# Reading the interface of a minibinder against a WYL domain-containing protein

The target is a WYL domain-containing protein from Burkholderiales; the sequence shown may be one domain of it.

Target sequence: MRRRKHIKLRLQYSDAQDQPSERTVRPLGCFYWGKVWTLVAWCEARHAFRSFRIDRMVEVQAVEGAGGAFRDEPGKTLADFLRSVLPIDEQARFLPYFE

Starting binder sequence: QRLAPWRLYYDMRRYGLLDAEPDPLAEEFADALERAETEEGVVRVIAEFAPRLRAAREASGGRPPYGSPRQAKYYALLQ

Co-folded model of the target and the binder:
């Protein structure tokens, strides 16, 4: 199967304490919670998954050039995130889209 | 159906985790994500809607993202 090529994001982000930061992330999926939207991503600098509130993104830019491209990498995919945080009896509800 | 991962969004109503009717801005954003044809297009949609979502939050006085204990549990798990 062909794996899709994706584009990294550079985020200017203001956290819950209004502290600014810049992040380069691999966007993995958007989640709608009724009042807010979150972006789950792999954060390059933290070497970890992070969720970001979209309403806290001060600026969002595609990372241009060869260094801005990425493909799904084992251990750094949305499915990997969901497996790591969801109870095992809930995983089938969310993961059918990734199997 | 999983057609395009970069267009993918997860609506918590679909998983029984949200009872509220979505607001018009949320529907507009979801539609824009679904219609984007390129990775660059998805980025532009997020960049366009981020300040609009922020303004809507500020106008509403800012509310928690969860309306029930079950939603709050799953919201916390996915952070």
């Amino acid at each position: 199967m062909r794996r899709r090529k994706h584009i990294k994001l550079r985020l200017q982000y203001s956290d819950a304490q209004d502290q600014p930061s810049e992040r380069t992330v691999r966007p993995l999926g958007c989640f709608y919670w009724g009042k807010v939207w979150t972006l789950v991503a792999w954060c390059e600098a933290r070497h970890a998954f992070r969720s970001f509130r979209i309403d806290r993104m001060v600026e969002v830019q595609a990372v241009e050039g060869a260094g801005g491209a990425f493909r799904d990498e084992p251990g750094k995919t949305l499915a990997d995130f969901l497996r790591s945080v969801l109870p095992i009896d809930e995983q089938a509800r969310f993961l059918p889209y990734f199997e | 159906q999983r057609l395009a991962p970069w267009r993918l969004y997860y609506d918590m109503r679909r998983y029984g985790l949200l009872d509220a009717e979505p607001d018009p801005l949320a529907e507009e954003f979801a539609d824009a994500l679904e219609r984007a044809e390129t990775e660059e297009g998805v980025v532009r949609v997020i960049a366009e809607f981020a300040p609009r979502l922020r303004a809507a939050r500020e106008a509403s006085g800012g509310r928690p993202p969860y309306g029930s204990p079950r939603q709050a549990k799953y919201y916390a798990l996915l952070q």

Every structure and every verdict on binding here is computed by structure prediction; none has been measured.

1. What happens when the starting design, the first baseline, takes isoleucine in place of Leu53, glutamate in place of Gln71, histidine in place of Tyr74 and isoleucine in place of Leu78? The modelled interface deteriorates, and the baseline stays. Leu53, on the binder's third helix, touches the target's Trp37, Ile54 and Asp55; isoleucine keeps only Asp55. On the fourth helix, position 71 loses its side-chain hydrogen bond to the backbone of the target's Trp33, His74 keeps Glu90 but loses Leu86, and Ile78 loses Leu82. The likely reason is reduced nonpolar contact, though the four replacements cannot be separated.

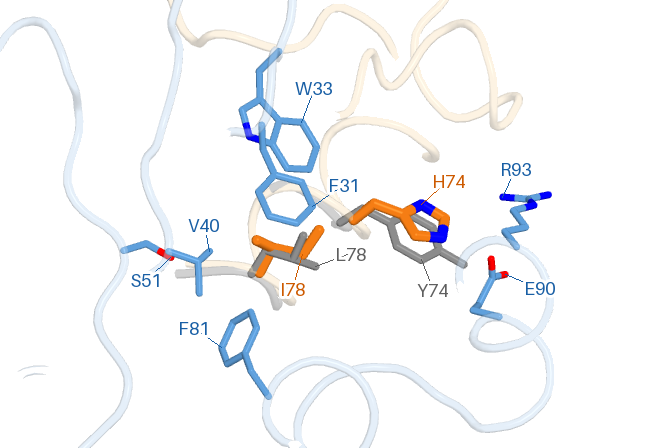
Isoleucine in place of Leu78 and histidine in place of Tyr74, with the old side chains gray, the new ones orange and target residues including Phe31, Trp33, Phe81 and Glu90 blue. These views use one predicted model apiece and draw its polar contacts as dashes; the text goes by what most predictions agree on, which may be fewer bonds.

2. How does the same baseline respond to asparagine in place of Leu8, valine in place of Arg13 and proline in place of Arg54? This variant is expected to be a weaker binder, so none of it is kept. Leu8, on the first helix, shares a backbone hydrogen bond with the target's Cys30, which Asn8 lacks. Val13 no longer reaches the target's Tyr32, and Pro54 has only loose contact near Asp55. Nearby, the binder's Tyr10 also loses its backbone bonds to Cys30 and Tyr32. Proline often disturbs a helix, which may contribute, but the trial does not single out a culprit.

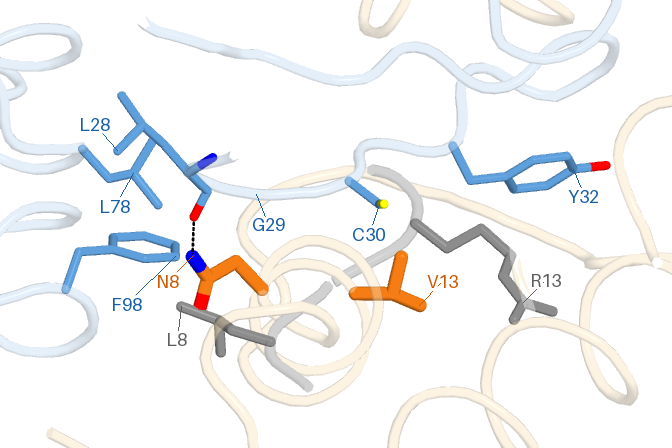
Asparagine in place of Leu8 and valine in place of Arg13, near the target's Leu28, Gly29, Cys30 and Tyr32.

3. What if asparagine in place of Leu8 is instead joined by isoleucine in place of Leu18 and phenylalanine in place of Leu78? The modelled interaction gets stronger, and all three replacements enter the new baseline. On the fourth helix, Phe78 keeps Leu78's contacts with the target's Phe31, Trp33, Phe81 and Leu82 and adds Val85, while the backbone bond to Ser51 survives. Ile18, in a loop, keeps Trp33 but gives up Tyr32 and Gly34, and Asn8 touches Cys30 only loosely. The larger aromatic ring plausibly suits this greasy patch, but the gain belongs to the trio.

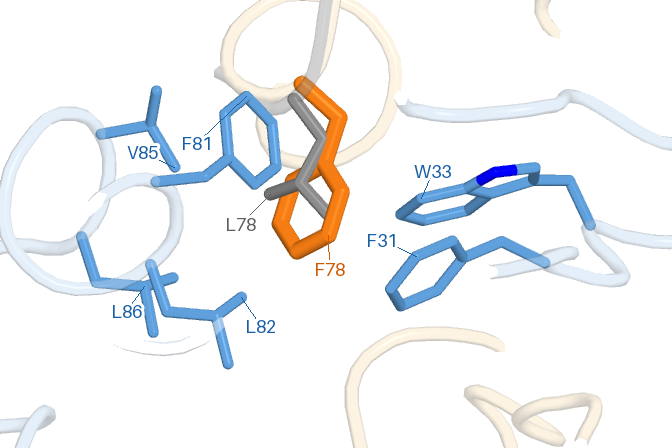
Phenylalanine in place of Leu78, near the target's Phe31, Trp33, Phe81, Leu82 and Val85.

4. On this new baseline, how much depends on Tyr10 of the first helix, if glutamine takes its place? The modelled interaction is essentially unchanged, and the baseline keeps tyrosine. That is surprising: Tyr10 shares backbone hydrogen bonds with the target's Cys30 and Tyr32 and lies against Phe31, Leu78 and Tyr97, whereas Gln10 has no steady contact. The binder's Gln71 does gain contact with Trp33, but whether that compensates is unclear.

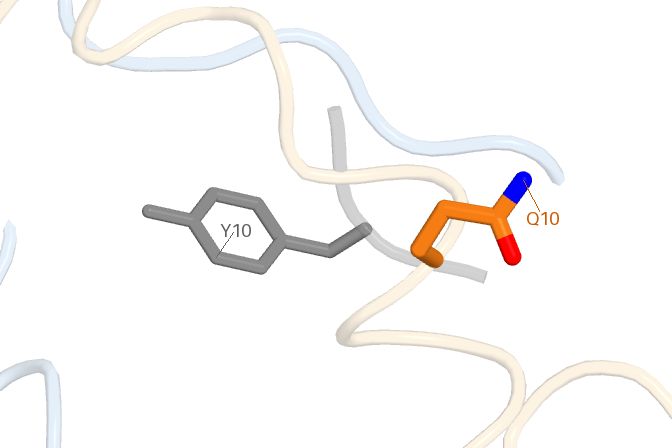
Glutamine in place of Tyr10, with the old binder laid onto the new pose; no target residue is close enough to be drawn.

5. What does serine do in place of Glu39, at the third helix? The modelled interface holds level, with no change to the baseline. Glu39 rests against the target's His6 and Ile7. Serine still touches both, and its side chain hydrogen-bonds to His6 and to the backbone of Lys5. A small polar group apparently serves this edge as well as a charged one.

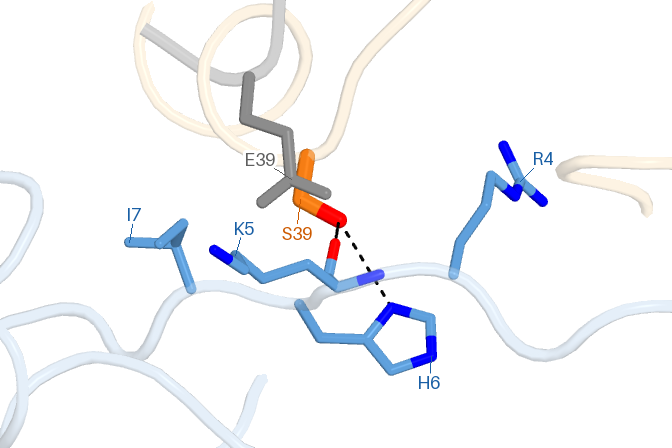
Serine in place of Glu39, near the target's Arg4, Lys5, His6 and Ile7.

6. Can the baseline absorb glutamine in place of Asp11, glutamine in place of Pro22, glutamate in place of Leu53 and valine in place of Leu77 together? The predicted strength comes out about the same, so the baseline stands. Glu53 loses the target's Trp37 but keeps Ile54 and Asp55. Gln11 gains Tyr97, Gln22 loses a loose contact with Tyr32, and Val77 stays loosely near Val85. A negative side chain beside the target's Asp55 looks unfavorable on charge, yet the group shows no net loss; gains and losses may be offsetting each other.

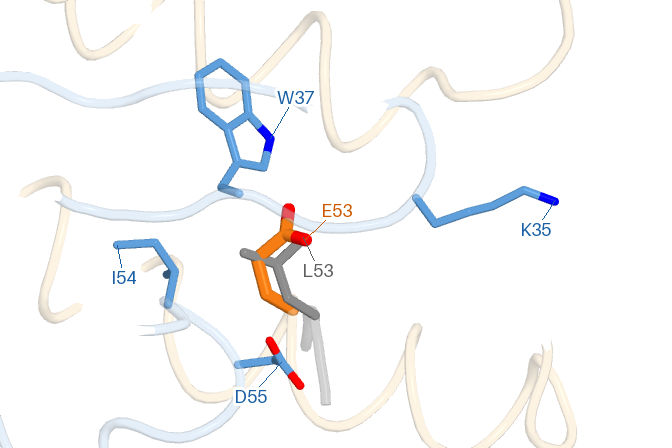
Glutamate in place of Leu53, near the target's Lys35, Trp37, Ile54 and Asp55.

7. What follows from leucine in place of Arg7, tryptophan in place of Thr38, phenylalanine in place of Val43 and phenylalanine in place of Tyr75? The modelled interface deteriorates, and the baseline is retained. On the third helix, Val43 touches the target's Leu9, Val60, Gln61 and Ala62; the bulkier Phe43 keeps only Leu9 and Ala62. Leu7 escapes a like-charge neighbor, Arg4, and reaches Phe31 and Phe98, while Trp38 finds only loose contact. Phe75 still lies on Trp33. Excess size at position 43 is one plausible cause among four changes.

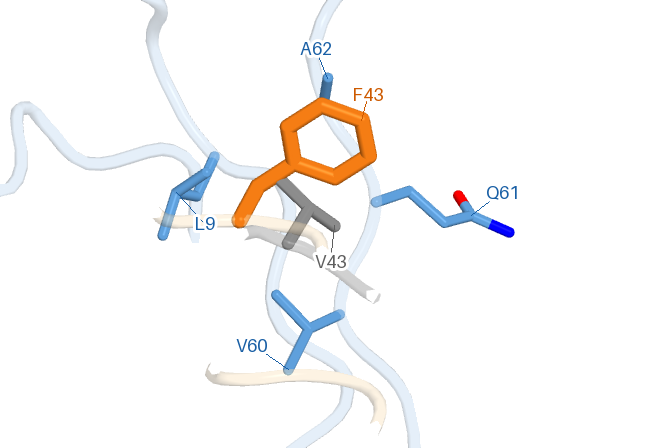
Phenylalanine in place of Val43, near the target's Leu9, Val60, Gln61 and Ala62.

8. What does Tyr75 contribute on its own, if alanine stands in its place on the fourth helix? The variant is expected to be a weaker binder, and tyrosine remains in the baseline. Both residues touch the target's Trp33, but alanine offers far less surface and no aromatic ring, which probably explains the loss. The binder's Ala26 and Leu53 also lose contact with Trp37. Here a single replacement carries the whole effect.

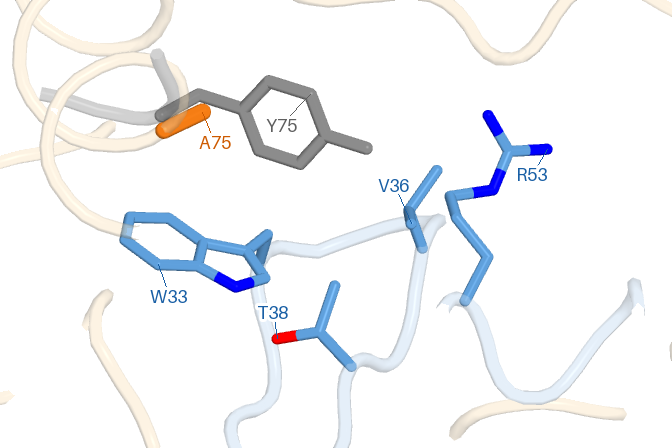
Alanine in place of Tyr75, near the target's Trp33, Val36, Thr38 and Arg53.

9. How does the baseline take histidine in place of Ala50, valine in place of Tyr66, glycine in place of Arg70 and phenylalanine in place of Leu77? The modelled interaction gets much weaker, and nothing is carried forward. Oddly, His50, on the third helix, gains contacts: beyond the target's Ile54 it reaches Met57, Val58 and Val60 and hydrogen-bonds to the backbone of Met57. Phe77 gains firmer contact with Val85. Val66, however, loses Val36, and Gly70 leaves the neighborhood of Arg93. The added contacts do not explain so large a drop; bulk where alanine sat may be a strain.

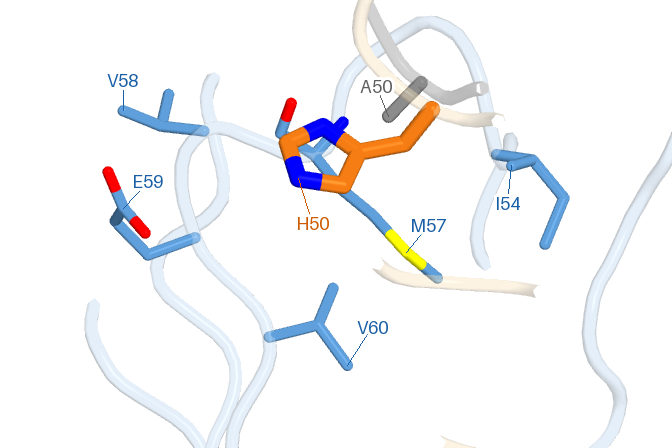
Histidine in place of Ala50, near the target's Ile54, Met57, Val58 and Val60.

10. What do tyrosine in place of Glu37, tyrosine in place of Leu53, arginine in place of Tyr74 and asparagine in place of Gln79 do together? The modelled interface deteriorates, so the baseline is untouched. Tyr53 keeps all of Leu53's contacts and adds a hydrogen bond to the target's Trp37, and Asn79 gains one to Ser51. Arg74 forms a salt bridge with Glu90 and keeps Trp33, but loses Leu86. Position 37 touches nothing steadily in either form. Losing tyrosine's aromatic surface at position 74 may outweigh the new charge pairing, but the grouping leaves this open.

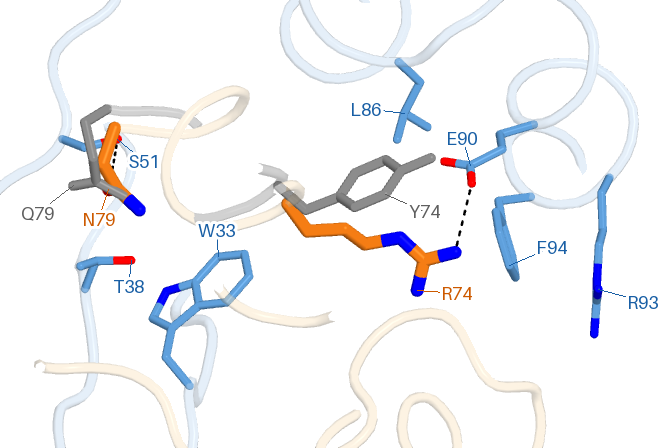
Arginine in place of Tyr74 and asparagine in place of Gln79, near the target's Trp33, Ser51, Leu86 and Glu90.

11. Is methionine a fair substitute for Leu33 on the second helix? It is expected to make a weaker binder, and leucine stays. Both side chains touch the target's Cys30, and both are nonpolar. The only recorded loss is nearby, where the binder's Ala26 leaves Trp37. The contacts barely account for the result; methionine's more flexible chain may fit less well.

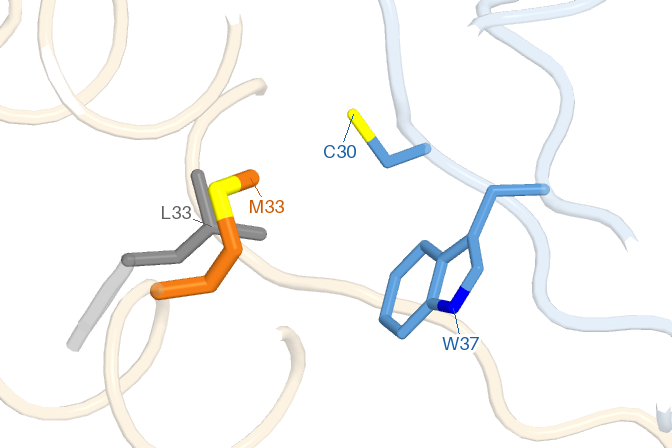
Methionine in place of Leu33, near the target's Cys30 and Trp37.

12. What changes when arginine stands in place of Lys73, on the fourth helix? The modelled interaction gets stronger, and arginine joins the baseline. Lys73 has no steady contact, whereas Arg73 forms a salt bridge with the target's Glu90. Both are positively charged, so the advantage probably lies in arginine's larger charged group engaging Glu90. Pro5 and Tyr66 of the binder also gain backbone hydrogen bonds, to Cys30 and Trp33.

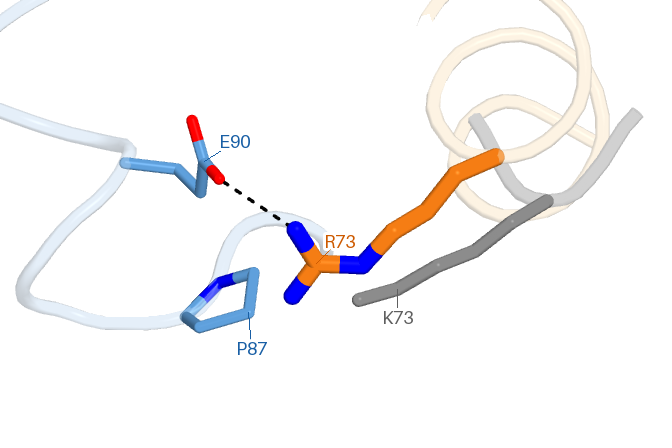
Arginine in place of Lys73, near the target's Pro87 and Glu90.

13. How does this updated baseline respond to valine in place of Leu17, glutamine in place of Glu21, alanine in place of Ile46 and leucine in place of Arg70? The variant is predicted to bind less well, and the baseline stays. Leu17, in a loop, touches the target's Arg93, Phe94 and Tyr97, and Ile46, on the third helix, touches Val60; their smaller successors reach neither set. Position 21 loses its backbone bond to Tyr32, and Leu70 has no steady contact. Shrinking two nonpolar side chains is a reasonable explanation, though not an isolated one.

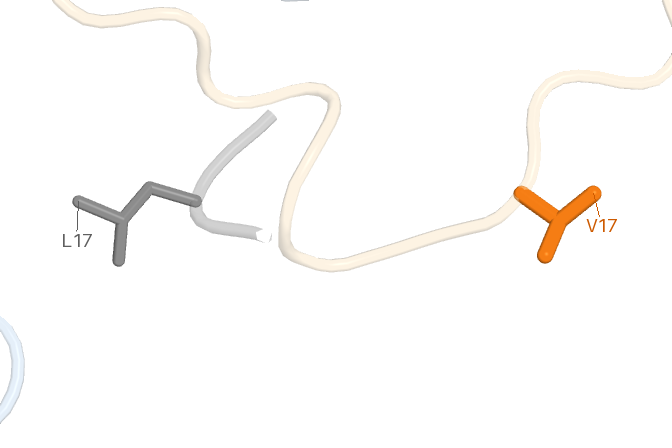
Valine in place of Leu17, with the old binder laid onto the new pose; no target residue is close enough to be drawn.

14. What about phenylalanine in place of Trp6, serine in place of Ala20, methionine in place of Phe29 and glutamate in place of Gln71? The modelled interface improves, and all four become part of the baseline. Phe6, in a loop, keeps the target's Pro27, Leu28, Gly29 and Cys30 but drops Leu39. Met29 keeps Trp37 and drops Ile54, while Ser20 and Glu71 have only loose contacts, both near Lys35. Elsewhere, the binder's Met12 and Leu17 gain Trp33, and Leu3 loses Tyr97 and Phe98. These mixed exchanges do not show which replacement helps.

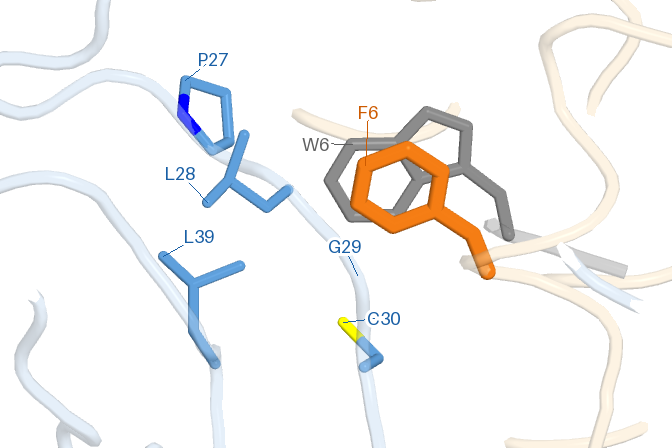
Phenylalanine in place of Trp6, near the target's Pro27, Leu28, Gly29, Cys30 and Leu39.

15. Can that baseline accept glutamate in place of Asn8, leucine in place of Glu21 and isoleucine in place of Leu53? The modelled interaction gets far weaker, and all three are dropped. Asn8 now hydrogen-bonds through its side chain to the backbone of the target's Cys30 and touches Phe31; Glu8 does neither steadily. Position 21 loses its backbone bond to Lys35, and Ile53 again keeps Asp55 without Trp37 or Ile54. Added negative charge at position 8 may suit its surroundings poorly, but the blame is shared.

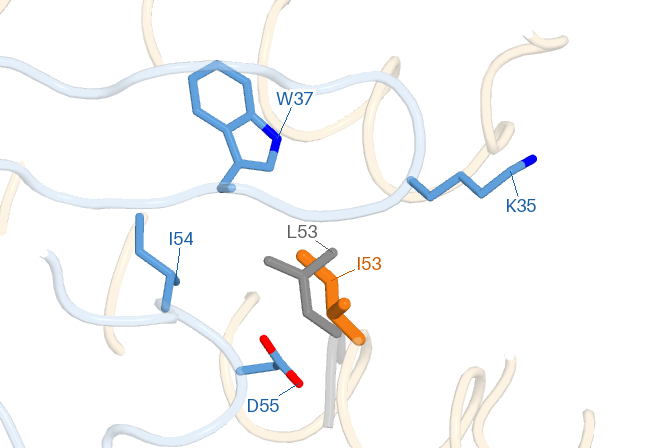
Isoleucine in place of Leu53, near the target's Lys35, Trp37, Ile54 and Asp55.

16. What do alanine in place of Pro5, leucine in place of Asn8 and leucine in place of Met12 bring? This variant is expected to be a much weaker binder, so the baseline holds. The binder's modelled placement shifts. Ala5 loses a backbone bond to the target's Cys30 and contact with Leu78. Leu8 regains a backbone bond to Cys30, but its nonpolar side chain cannot replace asparagine's hydrogen bond. Leu12 keeps Trp33 and trades Phe94 for Phe31, while Phe6 loses Pro27, Leu28 and Gly29. The shift probably reflects the combined losses.

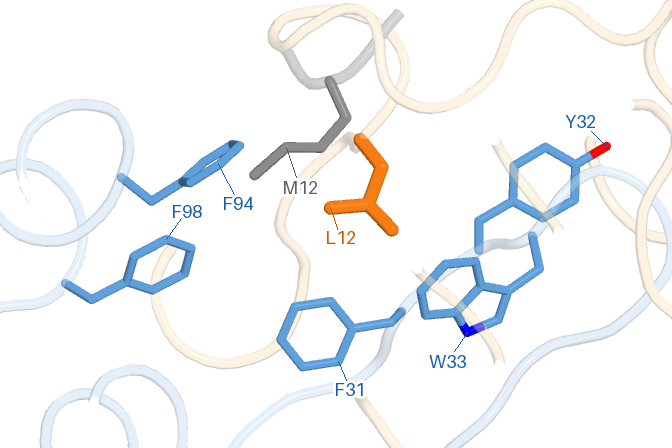
Leucine in place of Met12, near the target's Phe31, Tyr32, Trp33 and Phe94.

17. Does isoleucine in place of Pro22, in a loop, matter? The predicted strength stays about level, and proline is kept. Pro22 only grazes the target's Lys35, and Ile22 has no steady contact, so there is little here to gain or lose.

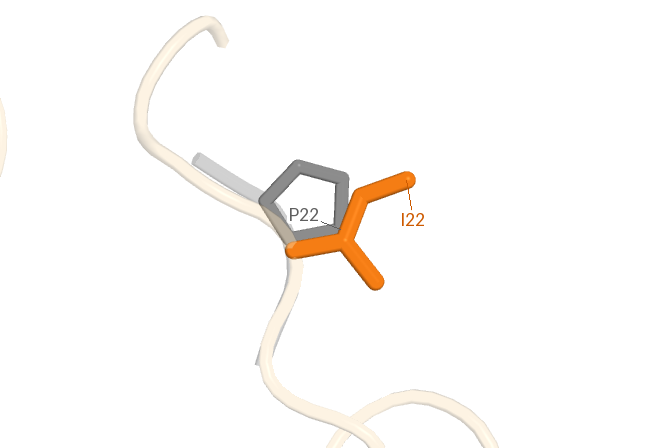
Isoleucine in place of Pro22; no target residue is close enough to be drawn.

The overall best is the variant from paragraph 14, predicted to bind far better than the starting design. It carries Phe6, Asn8, Ile18, Ser20, Met29, Glu71, Arg73 and Phe78.

Final binder sequence: QRLAPFRNYYDMRRYGLIDSEPDPLAEEMADALERAETEEGVVRVIAEFAPRLRAAREASGGRPPYGSPREARYYALFQ

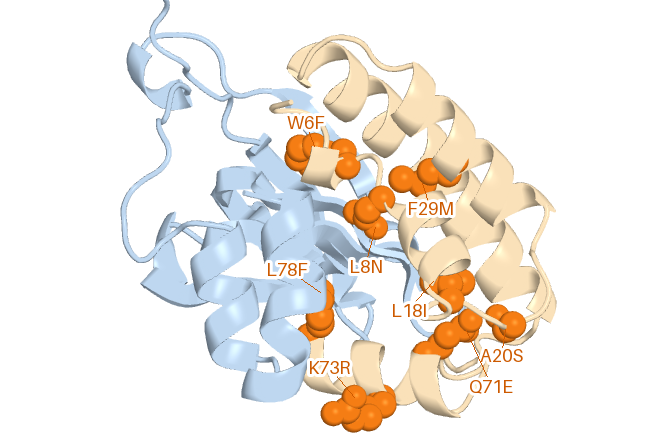
The whole final complex, with the target pale blue, the binder pale orange and the side chains that differ from the start as orange spheres.

What does this target want from a binder? The predictions favor a broad nonpolar face with a few well-placed polar contacts. The clearest lessons come from single replacements: keep tyrosine at 75 against the target's Trp33, leucine rather than methionine at 33, and arginine at 73 to pair with Glu90. Position 78 seems to want a large nonpolar side chain, with phenylalanine favored, and position 74 an aromatic one that also reaches Glu90, though both lessons come from grouped changes. Asparagine at 8 suits the final design, while glutamate and leucine there appear only in much weaker groups. It is prudent to avoid bulk at 43 and 50 and to avoid trimming 17 and 46, again with shared blame. Position 53 is less settled: isoleucine appears only in weaker groups, yet glutamate sits in one that holds level. Positions 10, 22 and 39 tolerate the single replacements tried. Above all, more contacts do not guarantee a stronger predicted interaction.